An aspartate in the middle of a run of three was the most distinctive residue of this site on a bacterial acyl carrier protein. It lay in a strongly acidic stretch beside a helix with exposed nonpolar side chains, and a nanobody was designed to span both surfaces. No experiment stands behind the structures or binding outcomes described here; all are computed predictions.

Target sequence: MVLEKLKKIISEQFDIDEENITMDSSFQDDLNADSLDLVELIMAIEDEFDLEVDDDEVDKIKTVGDAVEYIQKTTDLE

Starting nanobody: EVQLVESGGGLVQAGGFLRLSCELRGSSFDGVTMAWFRQAPGKEREFVAGMYRVANYAEFVKGRFTISRDNAKSTVYLQMSSLKPEDTAIYFCARTYVFDGIYRPGYVKYWGRGTQVTVSS

In silico complex, binder last:
């Protein structure tokens, strides 16, 4: 599942328990991500899911839910 | 496998011209930001120019360099004019992310191997 994989990536990067990560979690407001954190996260997503995030779409990804939806739309994963 | 293939570097006299090219192979080109960075001996890599839909330049460029891209060839260019000895550096092509209009080496996903530009007086 996309959400389960994404939670593991976020948990490792931000040192947060997976159970504290929800679809509504904001990267900037709730997870305190700065610009470098967001770059690292996008790169990790691209590697894990073998995809390329268009730069027009980067600004639209603000929450964990946004990332899950983007990955699901771009791949056949659930 | 992703590759950035740079060409066009060389030795040129002050006031001269060079055109750098960089082809992105093995990855989608149309939706990504491409940039040029440079590194002089003993210095950190610094941003020169970057482009997705709009070109952005470091202040030191001051209209001397023009970045452009050809999506059909998956290639980004740096047209360099009015070259100065202080432009001497290794020039690196990069596929990079950008936040708030800011380019940083830490945002680069893929680096080229670099091409040497040497400007003599």

That aspartate, target D55, met all three binding loops of the nanobody (residues are numbered sequentially along each chain, not by an antibody scheme). In CDR1, G31 paired backbone to backbone with it and T33 hydrogen-bonded to it. Y52 in CDR2 lay against it, and R95 in CDR3 formed a salt bridge with it. Nearby, binder S27 engaged target E52, while binder Y52 and R53 held target D56. CDR3 also laid Y97, F99, Y107 and K109 along the target helix from S35 to E46. This design was the first baseline, the running best from which each mutant was made and against which it was judged.

With T33P+Y52F+R53T, predicted affinity fell. The mutant could not be placed reliably on the target, so its contacts were unknown. Proline lacks both the backbone NH and the hydroxyl of T33, phenylalanine lacks the hydroxyl of Y52, and threonine cannot replace the salt bridge of R53. Together the mutations probably stripped polar partners from target D55 and D56.

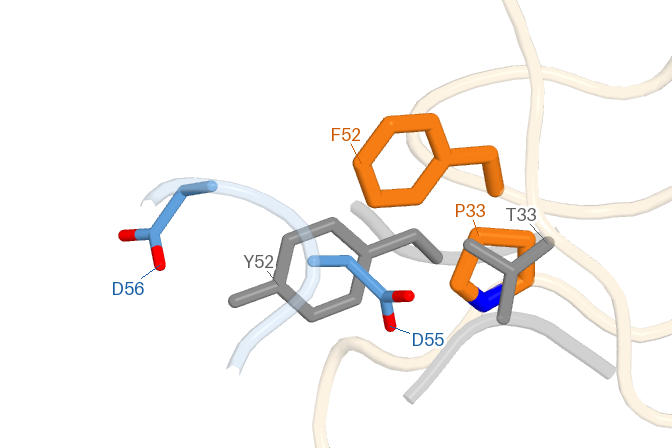
Y52F and T33P beside target D55 and D56, with old side chains in gray, new ones in orange and target residues in blue. These views use one predicted model apiece and draw its polar contacts as dashes; the discussion ignores those that don't recur across predictions.

G31K+T33V+Y97T+Y107E came out behind in the prediction, without a dependable binding pose. In the baseline, Y97 covered target V39, I42 and M43 and hydrogen-bonded to E46, while Y107 rested on target S35, L36 and V39. A short threonine and a charged glutamate seemed poor covers for that largely nonpolar surface, although the CDR1 mutations beside target D55 may also have contributed.

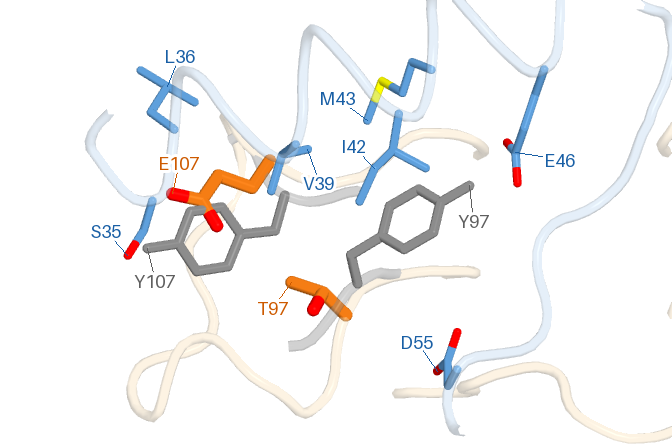
Y97T and Y107E, laid onto the baseline pose, near target L36, V39, I42, M43 and E46.

G31L+Y52F+Y97R was predicted to impair binding, and its position on the target was uncertain. Arginine might look well suited to an acidic protein, but here it replaced a ring lying on hydrophobic side chains. Y52F also removed the hydroxyl available to target D56, and G31L added bulk beside D55. These possible costs could not be separated.

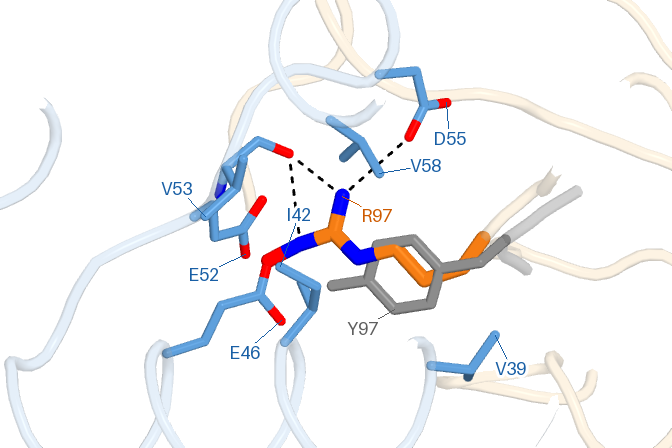
Y97R among target V39, I42, E46, V53 and V58.

The predicted effect of S28Y+V32K+V108Y was negative. The original residues only grazed the target, at E52, D55 and M43 respectively, and no trustworthy complex emerged, so the contacts did not explain the result. Larger side chains may have disturbed the shapes of CDR1 and CDR3.

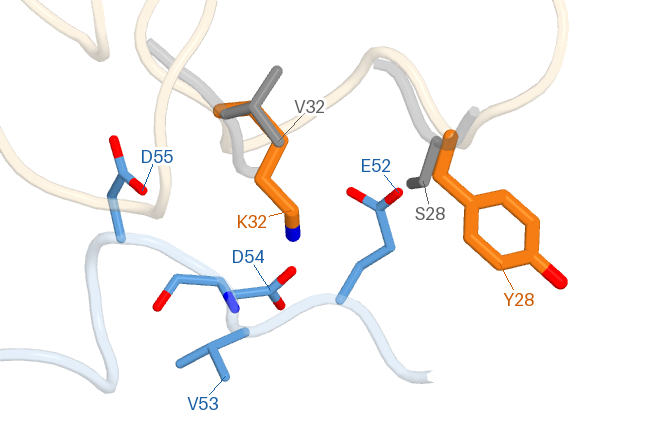
V32K and S28Y, superimposed on the baseline pose, with target E52, V53, D54 and D55.

G31N left predicted affinity about where it was. Asparagine preserved the backbone hydrogen bond with target D55 and added packing against D54. Elsewhere, the backbone of binder S28 gained a hydrogen bond to target E52, and binder Y97 reached target V58. Position 31 evidently had room for a side chain, but the extra contacts brought no clear advantage, and the baseline stayed.

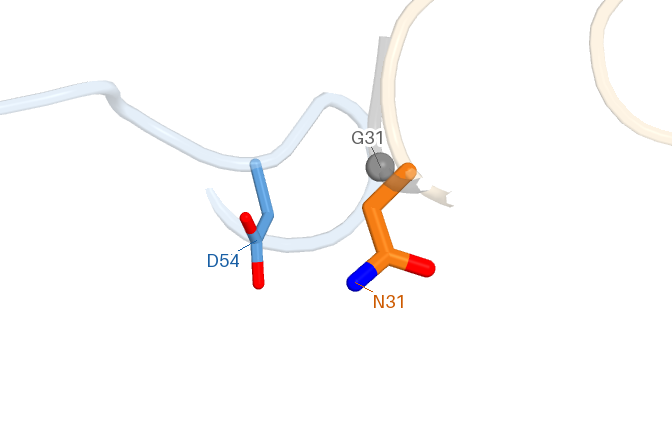
G31N next to target D54.

For S28A, the predicted effect was neutral. Serine and alanine alike made only glancing contact with target E52, which suggested that the hydroxyl at this CDR1 position had been doing little. The mutation was not kept.

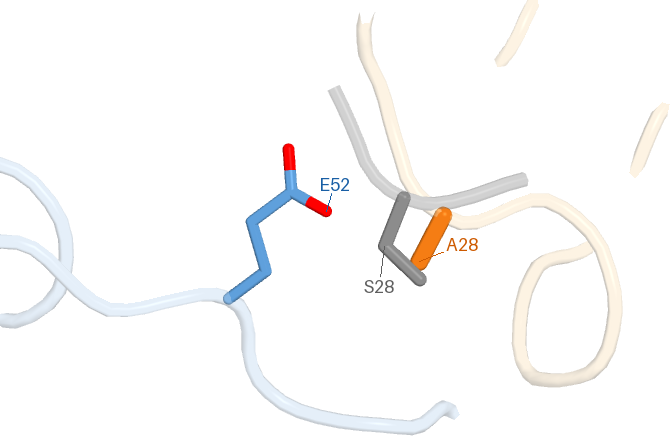
S28A near target E52.

F99L came out level with the baseline in the prediction. Phenylalanine had touched target S35, L38, V39 and V58, whereas the smaller leucine retained only S35 and V39. A nonpolar side chain apparently sufficed at this CDR3 position without the full reach of the ring, but it offered no gain, and F99 remained.

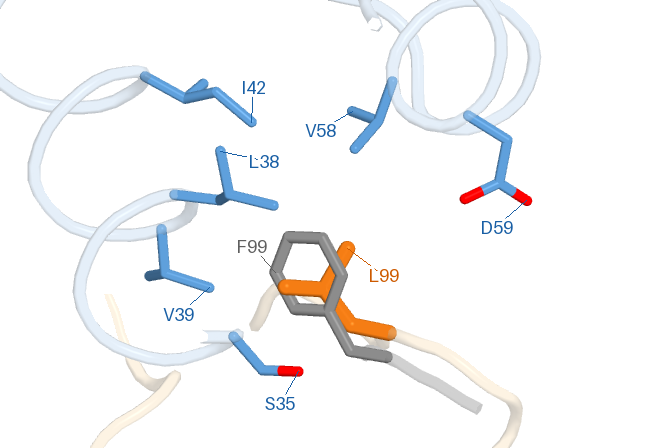
F99L facing target S35, L38, V39 and V58.

The modelled interaction got weaker with Y110E. This CDR3 tyrosine had merely brushed target E52, and the mutant had no reliable pose, so lost contacts gave little explanation. Glutamate may have been repelled by E52, or the ring may have helped to support the binder's own loop.

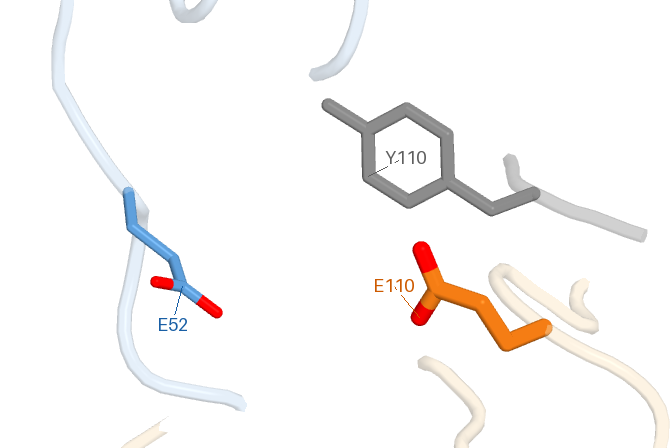
Y110E alongside target E52.

Predicted affinity fell with R95H, and the docking became uncertain. Arginine at the base of CDR3 had formed a salt bridge with target D55. Histidine is shorter and mostly uncharged at neutral pH, so it probably could not maintain that pairing. Because the mutation came alone, it gave direct evidence that position 95 mattered to the prediction.

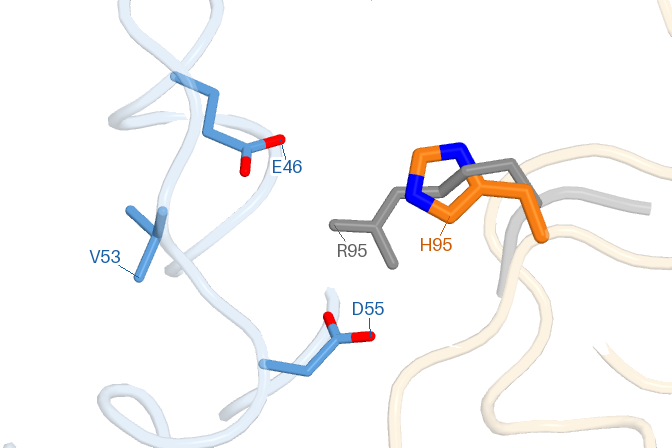
R95H with target E46, V53 and D55.

G31L+T33P+R53T+N56L had a negative predicted effect and yielded no convincing arrangement of the two proteins. Binder N56 had lacked a steady partner, but G31 and T33 had hydrogen-bonded to target D55, and binder R53 had paired with target D56. As in the first mutant, T33P and R53T were plausible culprits, although neither was tested alone.

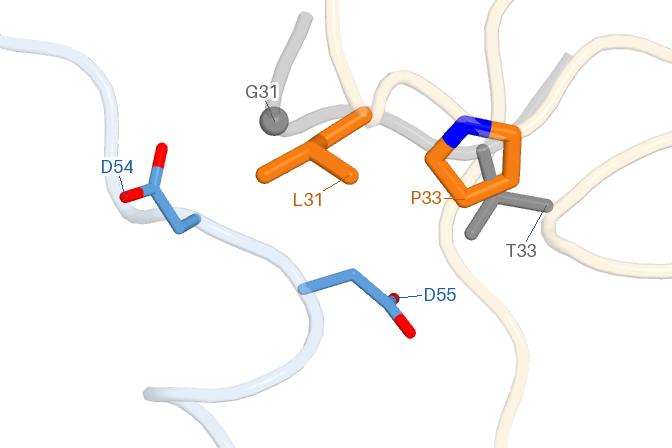
T33P and G31L beside target D54 and D55.

Y97W+F99M+G106T+Y107R, all in CDR3, was predicted to impair binding. The new contacts could not be assigned with confidence. The original aromatic residues had clustered around target V39, with binder G106 at the fringe. Enlarging one ring, replacing another with a flexible chain and putting a charge in place of the third may have spoiled the fit to the helix.

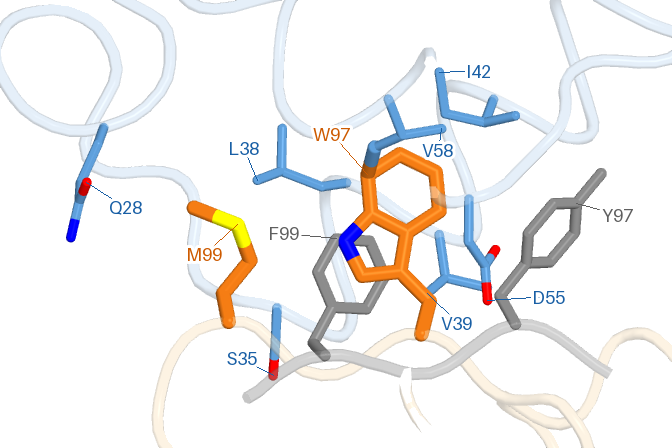
Y97W and F99M near target S35, L38, V39, I42 and V58.

R53G+F99I+Y107E came out behind in the prediction, again with no settled pose. Glycine removed the side chain that had paired with target D56, and glutamate replaced the ring over target L36 and V39. Since leucine had been tolerated at binder position 99, F99I seemed the least likely cause, though isoleucine branches differently and need not behave alike.

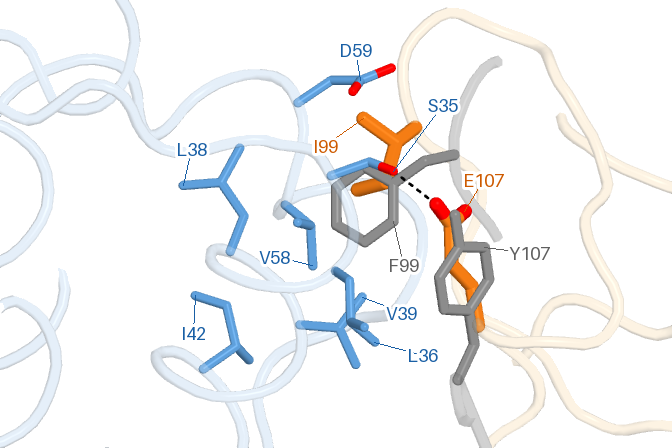
F99I and Y107E by target S35, L36, L38, V39 and V58.

T96V made no appreciable difference to predicted affinity and was set aside. Valine resembles threonine in shape, with a methyl group in place of the hydroxyl, and both residues scarcely reached target D55. Despite lying between R95 and Y97 in CDR3, this side chain appeared to play little direct part in the interface.

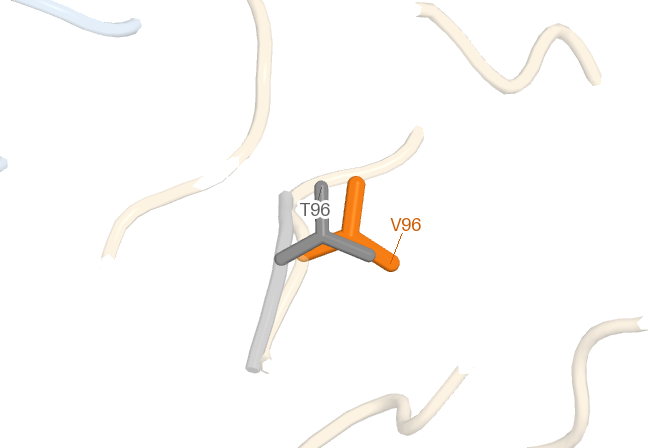
T96V, with no target residue close enough to be drawn.

With S28K, predicted affinity rose. Where serine had only skimmed target E52, lysine packed against it and formed a salt bridge with D54. Alanine at the same position had changed little, so the benefit probably came from the length and positive charge of lysine, which suited this acidic target loop. The S28K mutant became the baseline.

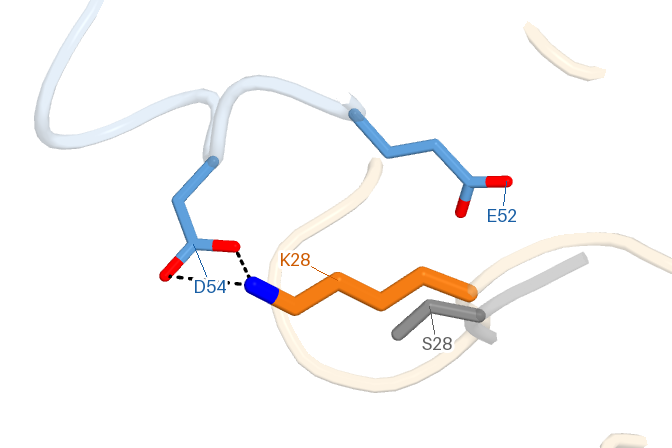
S28K with target E52 and D54.

The modelled interaction got much stronger with S27Y+G31N+V32I+K109R. Binder S27 had hydrogen-bonded to target E52; tyrosine instead lay against E52 and E46 and hydrogen-bonded to E46. Binder N31 again added packing on target D54 while preserving the backbone bond to D55, and binder I32, like valine before it, stayed marginal. In CDR3, R109 retained the contacts of lysine with target M43 and E46 and extended the salt bridging to D47. Binder R95 also gained a hydrogen bond to the backbone of target V53.

The reach of tyrosine and the broad guanidinium group of arginine plausibly suited the acidic end of the helix. G31N had been neutral alone in the starting design, but the gain could not be assigned to any one mutation. All four were carried into the new baseline.

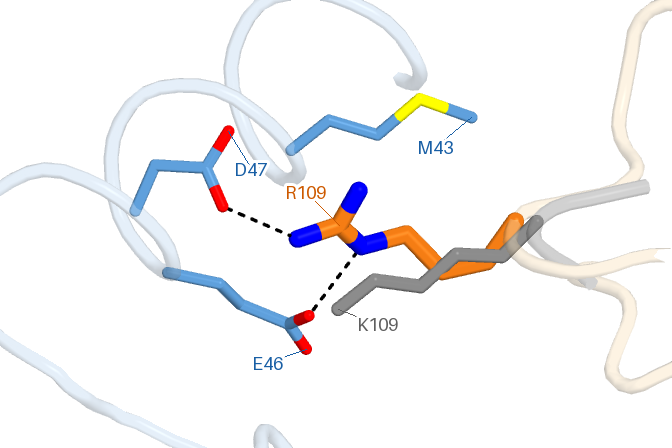
K109R beside target M43, E46 and D47.

Predicted affinity fell sharply with Y52R+Y97L+F99L+Y107F, and no reliable pose was found. In the baseline, Y97 spanned target V39, I42, M43 and V58 and hydrogen-bonded to E46, a bond that a leucine side chain cannot make. Shrinking binder positions 97 and 99 together may have left the helix poorly covered, even though F99L alone had been tolerated. The effects of Y52R, beside target D55 and D56, and of removing the Y107 hydroxyl could not be disentangled.

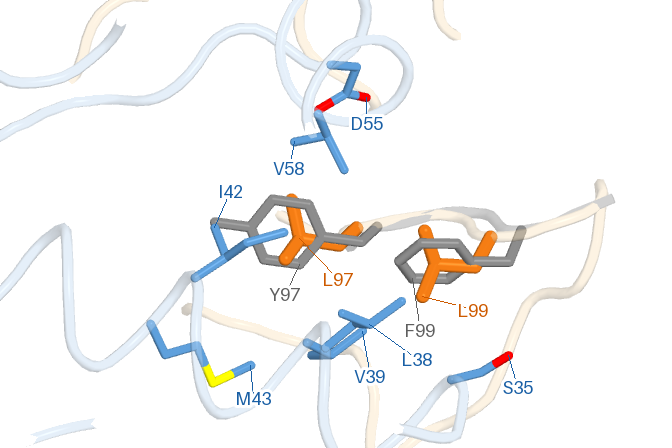
Y97L and F99L among target L38, V39, I42, M43 and V58.

I32K+T33N+R53H came out far behind in the prediction. K32 gained a salt bridge with target D54, and N33 kept the hydrogen bonding to target D55 while adding packing. However, H53 had no steady contact where arginine had paired with target D56. Binder K28 also lost its salt bridge with target D54, its packing on E52 and its hydrogen bond to the E52 backbone. The new lysine may simply have displaced K28, showing how a new salt bridge can come at the expense of an existing one.

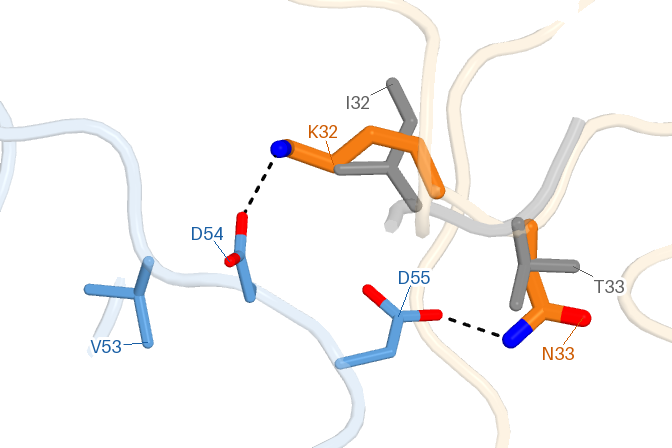
I32K and T33N near target V53, D54 and D55.

Y52R+R53Y+G106E was predicted to improve binding. Tyrosine and arginine effectively traded places in CDR2. R52 still packed against target D55, but now hydrogen-bonded to its backbone and formed salt bridges with D56 and D59. Y53 replaced the former salt bridge to target D56 with a hydrogen bond and packing, while E106, like glycine, hardly touched target L36 and V39. Binder N31 and I32 gained packing on target D56 and D54 respectively, whereas binder K28 lost its bond to the E52 backbone and Y97 its contact with target M43.

Arginine seemed better placed at position 52, from which it reached target D59, although no mutant isolated that effect. The earlier setback involving Y52R may therefore have come from its accompanying mutations. This mutant became the baseline.

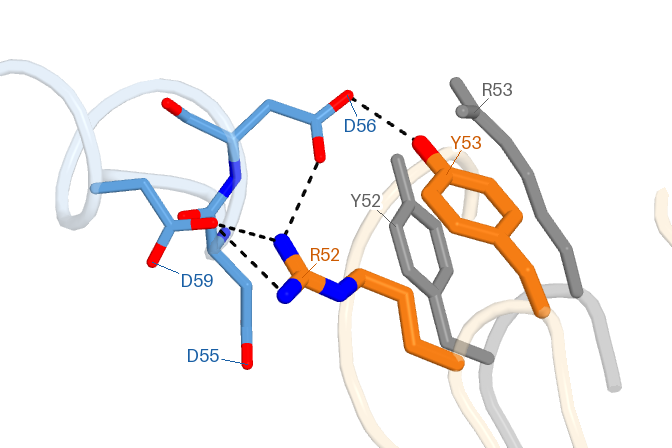
Y52R and R53Y facing target D55, D56 and D59.

D30H left the modelled interaction essentially unchanged. Removing a negative charge near target D54 might have been expected to help, but both aspartate and histidine stayed at the very edge of contact with it. The baseline kept D30.

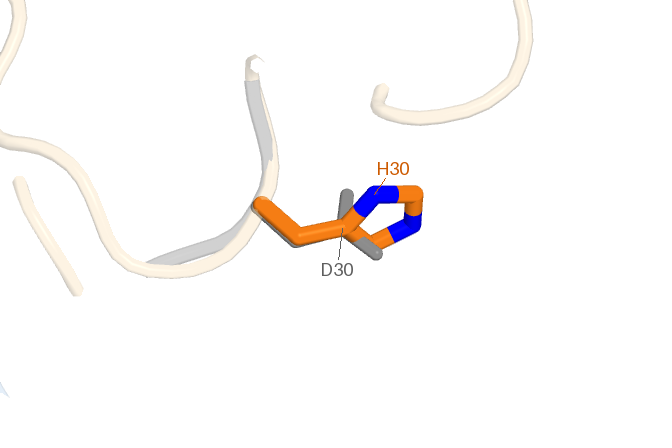
D30H, with no target residue near enough to appear.

The best design overall was thus S27Y+S28K+G31N+V32I+Y52R+R53Y+G106E+K109R. It came out far ahead of the starting nanobody in the prediction, and its interface was modelled with confidence.

Final nanobody: EVQLVESGGGLVQAGGFLRLSCELRGYKFDNITMAWFRQAPGKEREFVAGMRYVANYAEFVKGRFTISRDNAKSTVYLQMSSLKPEDTAIYFCARTYVFDGIYRPEYVRYWGRGTQVTVSS

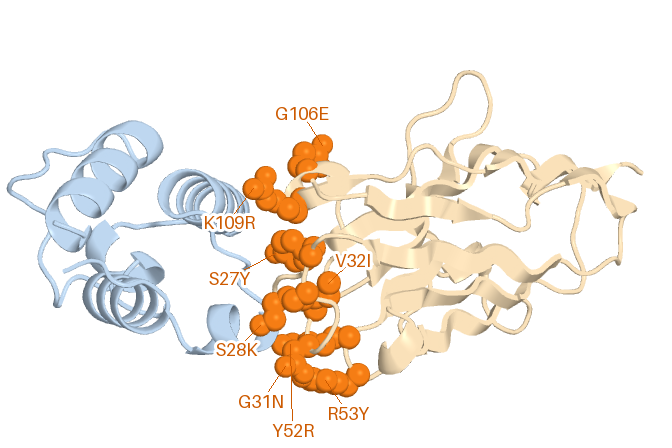
The whole final complex, with the target in pale blue, the binder in pale orange and side chains that differ from the start as orange spheres.

Against the acidic parts of this target, the predictions favored long, positively charged side chains in particular places: binder K28 for target D54, R95 for D55, R52 for D56 and D59, and R109 for E46 and D47. Binder Y27 and Y53 complemented them by combining packing with hydrogen bonds to target E46 and D56, while binder N31 and T33 held target D55 through hydrogen bonding. Over the nonpolar patch around target V39, the favored binder residues were tyrosines at 97 and 107 and a hydrophobic side chain, phenylalanine or leucine, at 99.

The clearest mutations to avoid were R95H and Y110E, each predicted to impair binding alone. Proline at 33, leucine at 31, lysine at 32 and replacements of Y97 or Y107 appeared only in unfavorable combinations, so the case against each was less direct. Overall, the predictions favored keeping the helix covered by nonpolar surface and adding positive charge where it could reach a carboxylate without displacing an existing partner.